Designing a minibinder against PTS fructose transporter subunit IIA

The target is bacterial PTS fructose transporter subunit IIA: MSVLLNTELTNVNAEAADRDQVLTAMAHQLDESGVTNAGFLEALLKREENYPTGLPISGGVAIPHTDPQYVTRDALAVTTLRTPVLFGQMGGSEEDEVSVSVVILMALSNADDHLSMLQNIVKSIQDGDLMKTIRNAAEPEEIVSLVRAMIPSDTEAA

The starting binder is: MSMFERSLELLKKGVSDKELIEILFVYNYLVYYFERDKNASPEEFKEAKEVWDLAKKIEKKRKNQ

Predicted structure:
């Protein structure tokens, strides 16, 4: 299993006014890397609205993703936010929001191929010390190295 | 025993907060995927949805306590 994860898909201390602005910027990066099809952003925003991915753990983490049909190559994009941004809480009601400091956007073309990776990511993001290190990273290379360790198989740099 | 049956048994038995988050994360992904995957059976979607719905209910109760 090979997932694109590199510094061009990584943003350190980004600023954004709201959730949709963060997701738009990250989706643009994925598009520039050639890993998504037309419609990816619209589908991503709609999915996050209907199935929020914010988790109130480790300083606030979101793990947005959308339909595999919009993905041509598996990739992870990562953004740490200088000022937290509100996301809806995963499994919560409409009133439940999470102040998110780290966004891991998953562009995955086939859910069945990545189940163990998804499980390792959710286990890793519950490690408060690891996530604090990610939030405080000054360079994208450090974030790439730390997130690569969350993935149980080889990660391909493009 | 299927992955869905194991998840349901864990939820009914009583899961840790870490286990609950893992189930929520995995099933947030799987429910959306099976609903939209033309190759997924209605049974797969129904089973995944059942796990997802129970996990959400447990999470809500724990937040309100």
């Amino acid at each position: 299993m090979s997932v694109l994860l590199n510094t061009e898909l990584t943003n350190v201390n980004a600023e954004a006014a709201d959730r949709d602005q963060v997701l738009t910027a990250m989706a643009h990066q994925l598009d520039e890397s050639g890993v998504t099809n037309a419609g990816f952003l619209e589908a991503l925003l709609k999915r996050e609205e209907n199935y929020p991915t914010g988790l109130p753990i480790s300083g606030g983490v979101a793990i947005p993703h959308t339909d595999p049909q919009y993905v041509t190559r598996d990739a992870l994009a990562v953004t740490t936010l200088r000022t937290p941004v509100l996301f809806g809480q995963m499994g919560g009601s409409e009133e439940d929001e999470v102040s998110v400091s780290v966004v891991i956007l998953m562009a995955l073309s086939n859910a069945d191929d990545h189940l163990s990776m998804l499980q390792n990511i959710v286990k890793s993001i519950q490690d408060g010390d690891l996530m604090k290190t990610i939030r405080n990273a000054a360079e994208p290379e450090e974030i790439v190295s730390l997130v690569r360790a969350m993935i149980p198989s080889d990660t391909e740099a493009a | 025993m299927s992955m869905f049956e194991r998840s349901l048994e864990l939820l009914k038995k009583g899961v840790s907060d870490k286990e609950l988050i893992e189930i929520l994360f995995v099933y947030n992904y799987l429910v959306y995927y099976f609903e939209r995957d033309k190759n997924a059976s209605p049974e797969e979607f129904k089973e995944a949805k059942e796990v997802w719905d129970l996990a959400k209910k447990i999470e809500k109760k724990r937040k309100n306590q």

All structures and binding effects here are predicted by computation, not measured in a laboratory.

1. Problem: What happens with phenylalanine in place of the binder's Tyr27, glutamine in place of Asn28 and histidine in place of Tyr29, all in helix 2? Solution: The design is predicted to bind better and becomes the parent sequence. Gln28 trades hydrogen bonds with the target's Arg47 for one to its Tyr51 backbone, keeping another to Pro52. Position 29 shifts from the target's His65 and Ala111 to His114 and Leu115, retaining Leu118. Position 27 makes no lasting contact. No single swap can be credited.

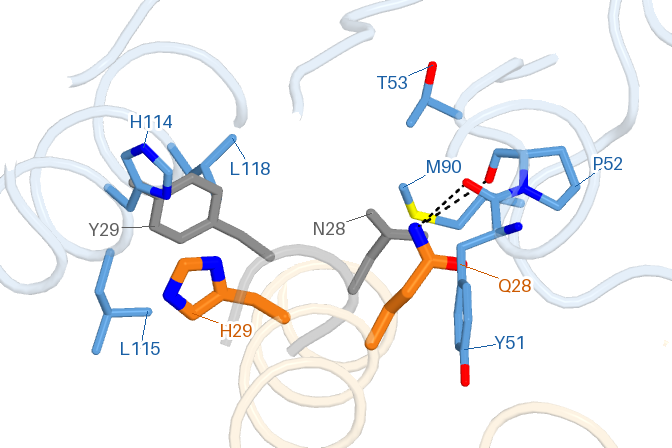
Gln28 and His29 near the target's Tyr51, Pro52 and Leu118, with old side chains gray, new ones orange and target residues blue. Dashes in these pictures mark polar contacts in a single prediction; the text counts only contacts that most of the models share.

2. Problem: What about valine in place of Ile21 and tryptophan in place of His29? Solution: Binding is predicted to weaken greatly, and no reliable complex emerges. Ile21 normally lies against the target's Leu55, Ile57 and Gln126. Valine may underfill that patch, or tryptophan may crowd the target's Leu115 and Leu118.

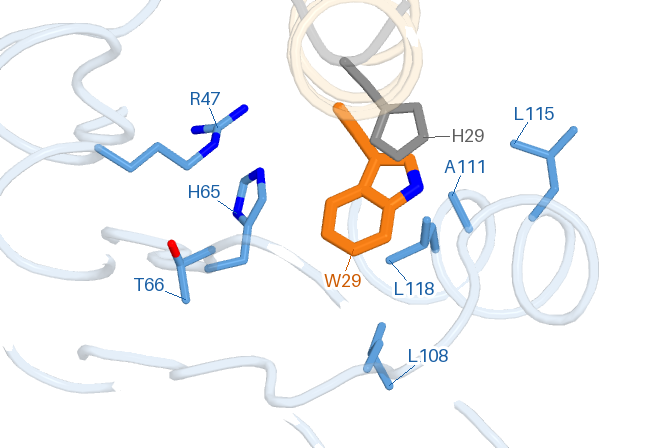
Tryptophan in place of His29, near the target's His65, Leu115 and Leu118.

3. Problem: Suppose serine stands in place of Gln28? Solution: This swap is predicted to weaken binding. Serine only grazes the target's Arg47 and Tyr51, and is probably too short for glutamine's hydrogen bonds to the Tyr51 and Pro52 backbone.

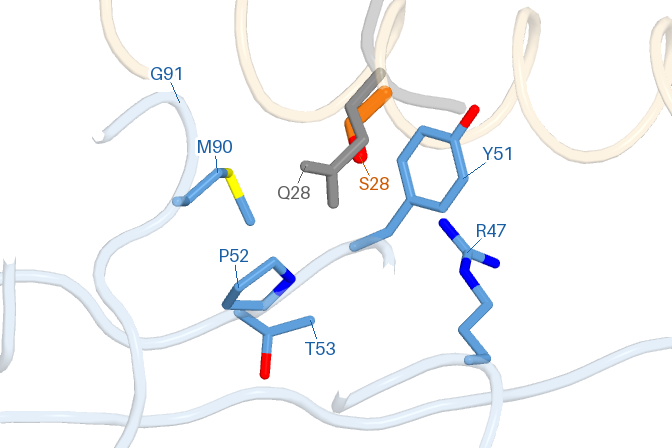
Serine in place of Gln28, near the target's Arg47, Tyr51 and Pro52.

4. Problem: How do tyrosine in place of Phe25 and histidine in place of Tyr32 fare? Solution: The design is predicted to bind far worse, with no dependable placement. Phe25 faces the target's Ile63, Met90 and Val122, a greasy setting that may reject a hydroxyl. Histidine might also lose Tyr32's hydrogen bond to the target's Asp67.

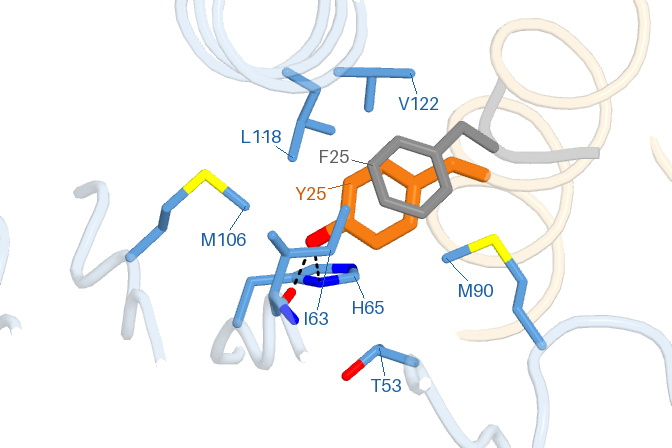
Tyrosine in place of Phe25, near the target's Ile63, Met90 and Val122.

5. Problem: What follows from tyrosine in place of Leu24, aspartate in place of Gln28 and, in helix 3, tryptophan in place of Glu59? Solution: The design is predicted to bind worse. Tyr24 adds the target's Gly91 to its Met90 contact, and Trp59 hydrogen-bonds to the target's Met90 backbone instead of Gln89. Asp28 forms a salt bridge with the target's Arg47 but gives up glutamine's backbone bonds. The new contacts apparently do not repay the losses.

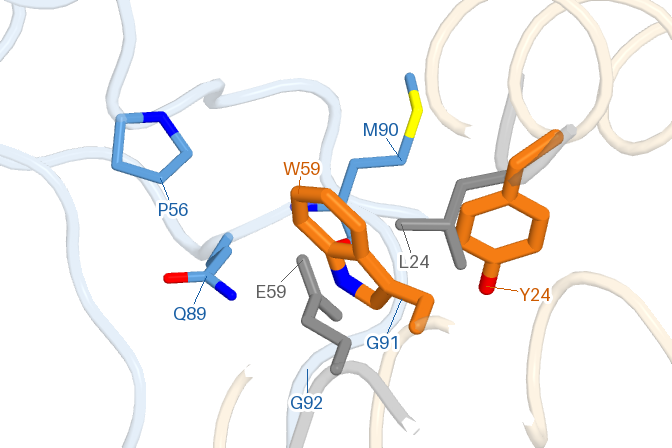
Tyr24 and Trp59 replacing leucine and glutamate, near the target's Gln89, Met90 and Gly91.

6. Problem: And leucine in place of Glu59, with glutamine in place of Lys63? Solution: The pair is predicted to strengthen binding, giving a new parent sequence. Leu59 stays against the target's Gly91 but drops the hydrogen bond to Gln89. Gln63 keeps its own bond to that glutamine and loses the salt bridge to the target's Asp96. These contacts do not explain the gain.

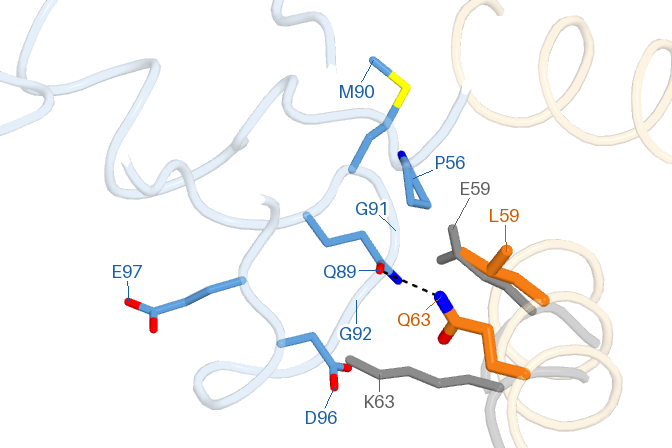
Leu59 and Gln63 replacing glutamate and lysine, near the target's Gln89, Gly91 and Asp96.

7. Problem: What comes of glycine in place of Asp17 and lysine in place of Tyr32? Solution: Binding is predicted to weaken sharply, leaving the pose uncertain. Asp17 only brushes the target's Gln126, whereas Tyr32 rests against the target's Arg47, Tyr51 and Asp67. Losing that ring is a plausible cause, though glycine could also loosen helix 2.

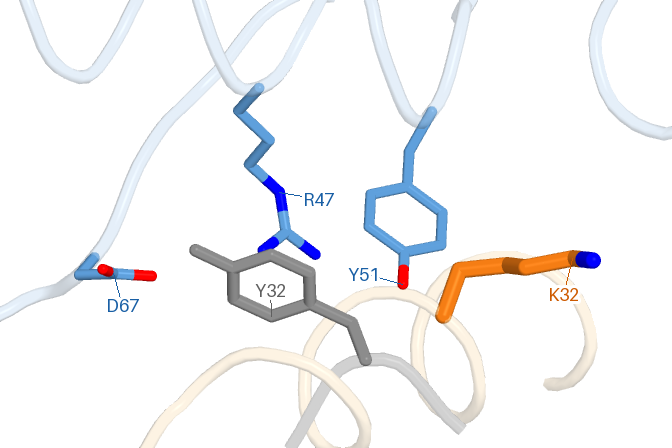
Lysine in place of Tyr32, near the target's Arg47, Tyr51 and Asp67.

8. Problem: What does alanine in place of Phe25 do? Solution: The design is predicted to bind better and takes over as the parent sequence. Alanine keeps the target's Met90 and Val122 but loses Ile63, His65 and Leu118. Meanwhile the binder's His29 gains packing on the target's His114 and Leu118, and hydrogen-bonds to Arg47, as the binder's Tyr33 did before. Removing the ring may let the helix seat more comfortably.

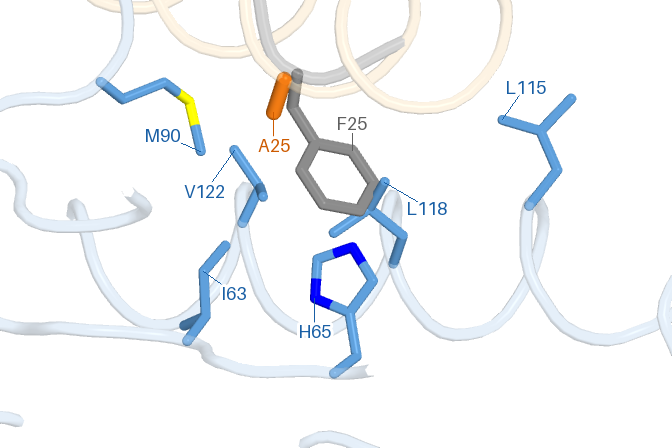
Alanine in place of Phe25, near the target's Met90, Leu118 and Val122.

9. Problem: How does arginine in place of Ile21 affect binding? Solution: It is predicted to weaken binding severely, and no trustworthy pose remains. Isoleucine packs against the target's Leu55 and Gln126, and a long, charged side chain probably suits this largely nonpolar patch poorly.

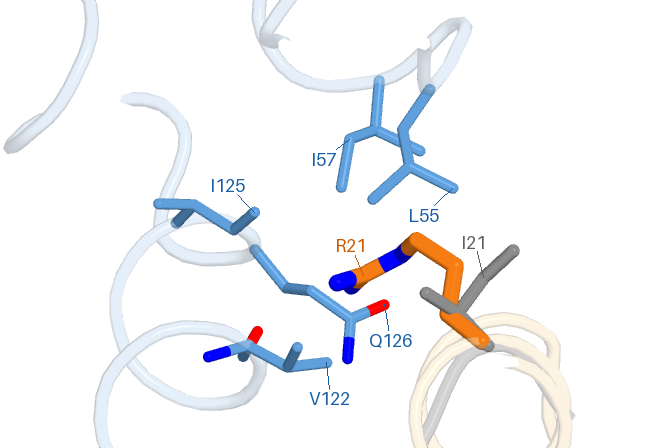
Arginine in place of Ile21, overlaid on the parent's pose near the target's Leu55, Ile57 and Gln126.

10. Problem: What if threonine goes in place of Ala25, histidine in place of Lys56, and glutamate in place of both Leu59 and Gln63? Solution: The design is predicted to bind much worse, and its placement is unresolved. Branched, polar threonine may fit badly against the target's Met90 and Val122. The other swaps alter the face meeting the target's Gln89 to Gly91 loop, so the cause is unclear.

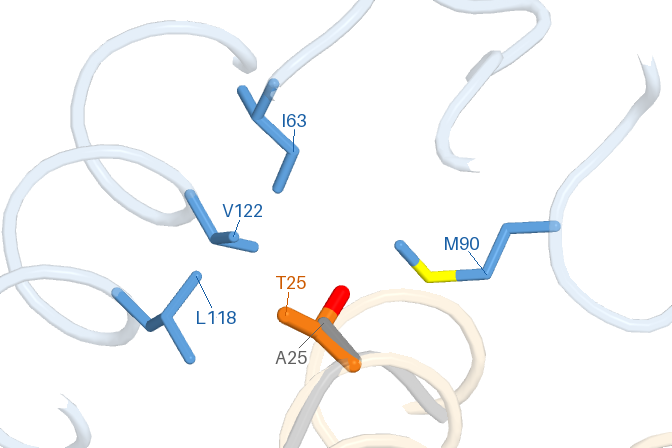
Threonine in place of Ala25, near the target's Met90, Leu118 and Val122.

11. Problem: What about aspartate in place of Glu22, alanine in place of Val26 and arginine in place of Glu35? Solution: Predicted binding is about unchanged, so the parent sequence stays. Asp22 exchanges packing on the target's Val122 and Lys123 for a salt bridge to Lys123 and a hydrogen bond to Gln126. Ala26 loosens contact with the target's Leu115 and Gln119, while Arg35 keeps the hydrogen bond to its Tyr51. Gains and losses may cancel.

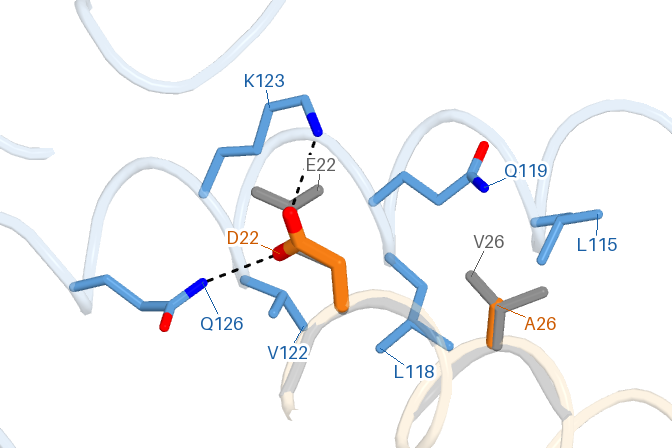
Asp22 and Ala26 replacing glutamate and valine, near the target's Leu115, Lys123 and Gln126.

12. Problem: What does arginine in place of Glu35 do alone? Solution: The design is predicted to bind about as well as the parent sequence, which is retained. Either residue hydrogen-bonds to the target's Tyr51, whose hydroxyl can donate or accept, so charge seems unimportant here.

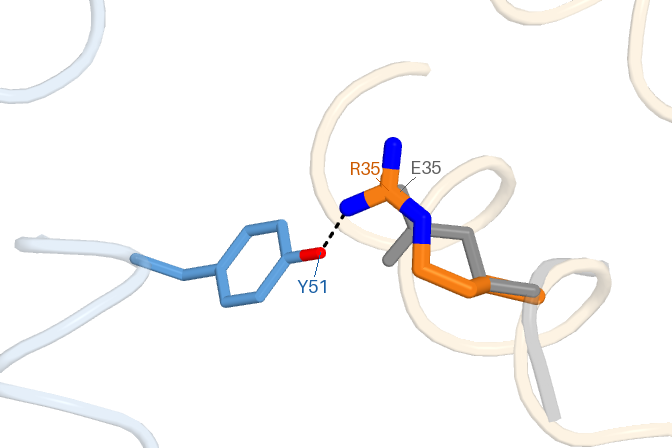
Arginine in place of Glu35, beside the target's Tyr51.

13. Problem: How about aspartate in place of Gln28, tyrosine in place of His29 and arginine in place of Tyr33? Solution: Predicted binding holds roughly level, and the swaps are not kept. Asp28 trades its backbone bonds for a salt bridge with the target's Arg47. Tyr29 loses histidine's bond to that arginine but covers the target's His114, Leu115 and Leu118. Arg33 just skims the target's Ala111. Position 28 may compensate for position 29.

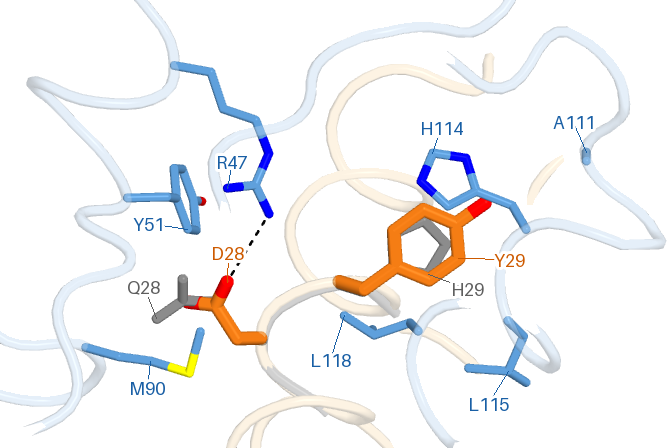
Asp28 and Tyr29 replacing glutamine and histidine, near the target's Arg47, Tyr51 and Leu118.

14. Problem: What results from methionine in place of Lys18 and tryptophan in place of Leu24? Solution: The pair is predicted to weaken binding drastically, with no credible complex. Lys18 meets the target's Gln126 partly through a backbone hydrogen bond, which methionine could keep. Tryptophan may be too bulky where leucine meets the target's Met90 and Gly91, but neither swap is tested alone.

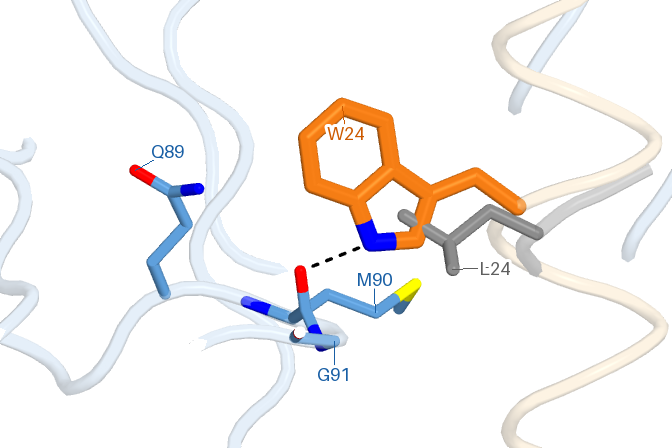
Tryptophan in place of Leu24, near the target's Gln89, Met90 and Gly91.

15. Problem: What happens with leucine in place of Met3, threonine in place of Ser16, alanine in place of Val26 and arginine in place of Tyr33? Solution: The design is predicted to bind better and becomes the parent sequence. Leu3, in helix 1, and Ala26, which loses valine's packing, lightly touch the target's Leu115 and Gln119. Arg33 grazes the target's Ala111, and Thr16, in a loop, has no stable contact. The binder's Glu22 gains a hydrogen bond to the target's Gln126, hinting at a subtle repositioning, but no swap clearly explains the gain.

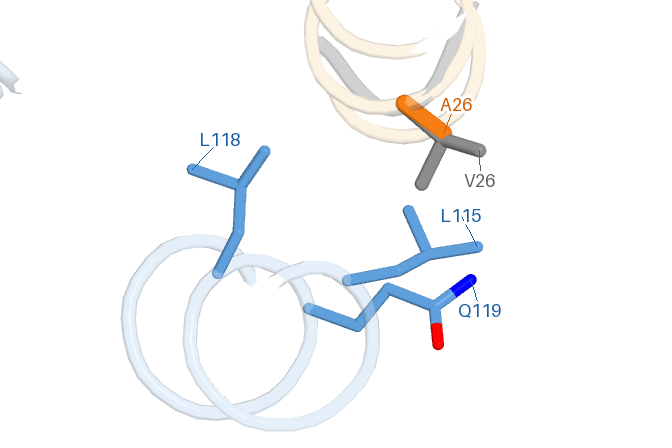
Alanine in place of Val26, near the target's Leu115, Leu118 and Gln119.

16. Problem: What about glutamate in place of His29 and threonine in place of Gln63? Solution: The design is predicted to bind worse. Glu29 forms a salt bridge with the target's Arg47 and a hydrogen bond to His65, but leaves His114. Thr63 loses the hydrogen bond to the target's Gln89. Either that loss or a charge beside the target's Leu115 and Leu118 could be responsible.

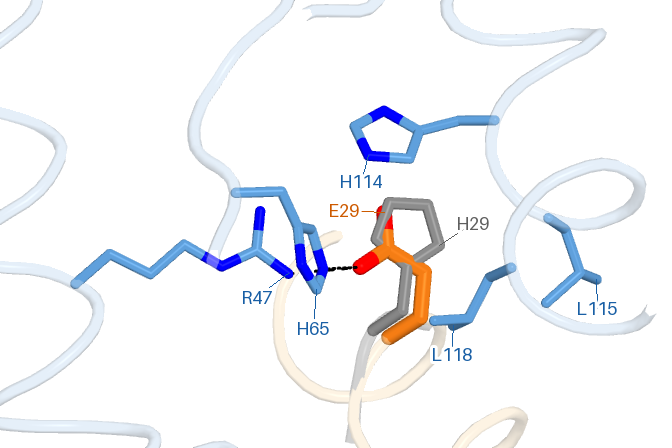
Glutamate in place of His29, near the target's Arg47, His65 and Leu118.

Design 15, which accumulates the swaps of designs 1, 6 and 8, is the best overall and is predicted to bind far better than the start: MSLFERSLELLKKGVTDKELIEILAAFQHLVYRFERDKNASPEEFKEAKEVWDLAKKILKKRQNQ

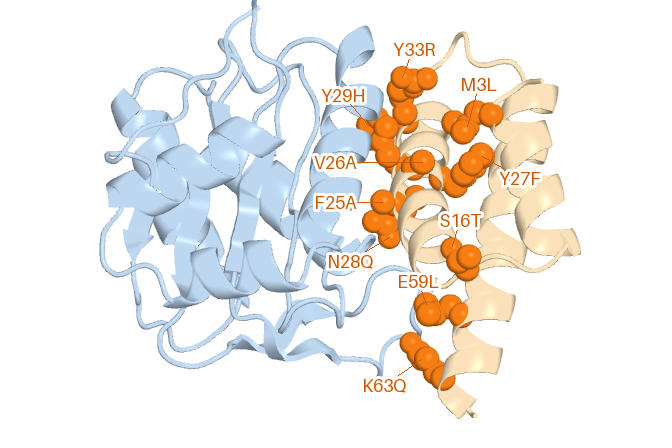
The final complex, with the target pale blue, the binder pale orange and side chains that differ from the start as orange spheres.

The predictions favor an interface carried by the binder's helix 2. Single swaps support nonpolar Ile21 against the target's Leu55 and Ile57, small Ala25 against its Met90 and Val122, and Gln28 reaching its Pro52 backbone. Position 35 accepts either charge in bonding to the target's Tyr51. Combined swaps suggest, less firmly, keeping Leu24 on the target's Met90, His29 between its Arg47 and Leu118, and Tyr32 bonded to its Asp67. On helix 3, they favor Leu59 by the target's Gly91 and Gln63 bonded to its Gln89. The predictions argue against arginine at 21, serine at 28 and, tentatively, large rings at 24 or 25. An added salt bridge is no guarantee of stronger predicted binding.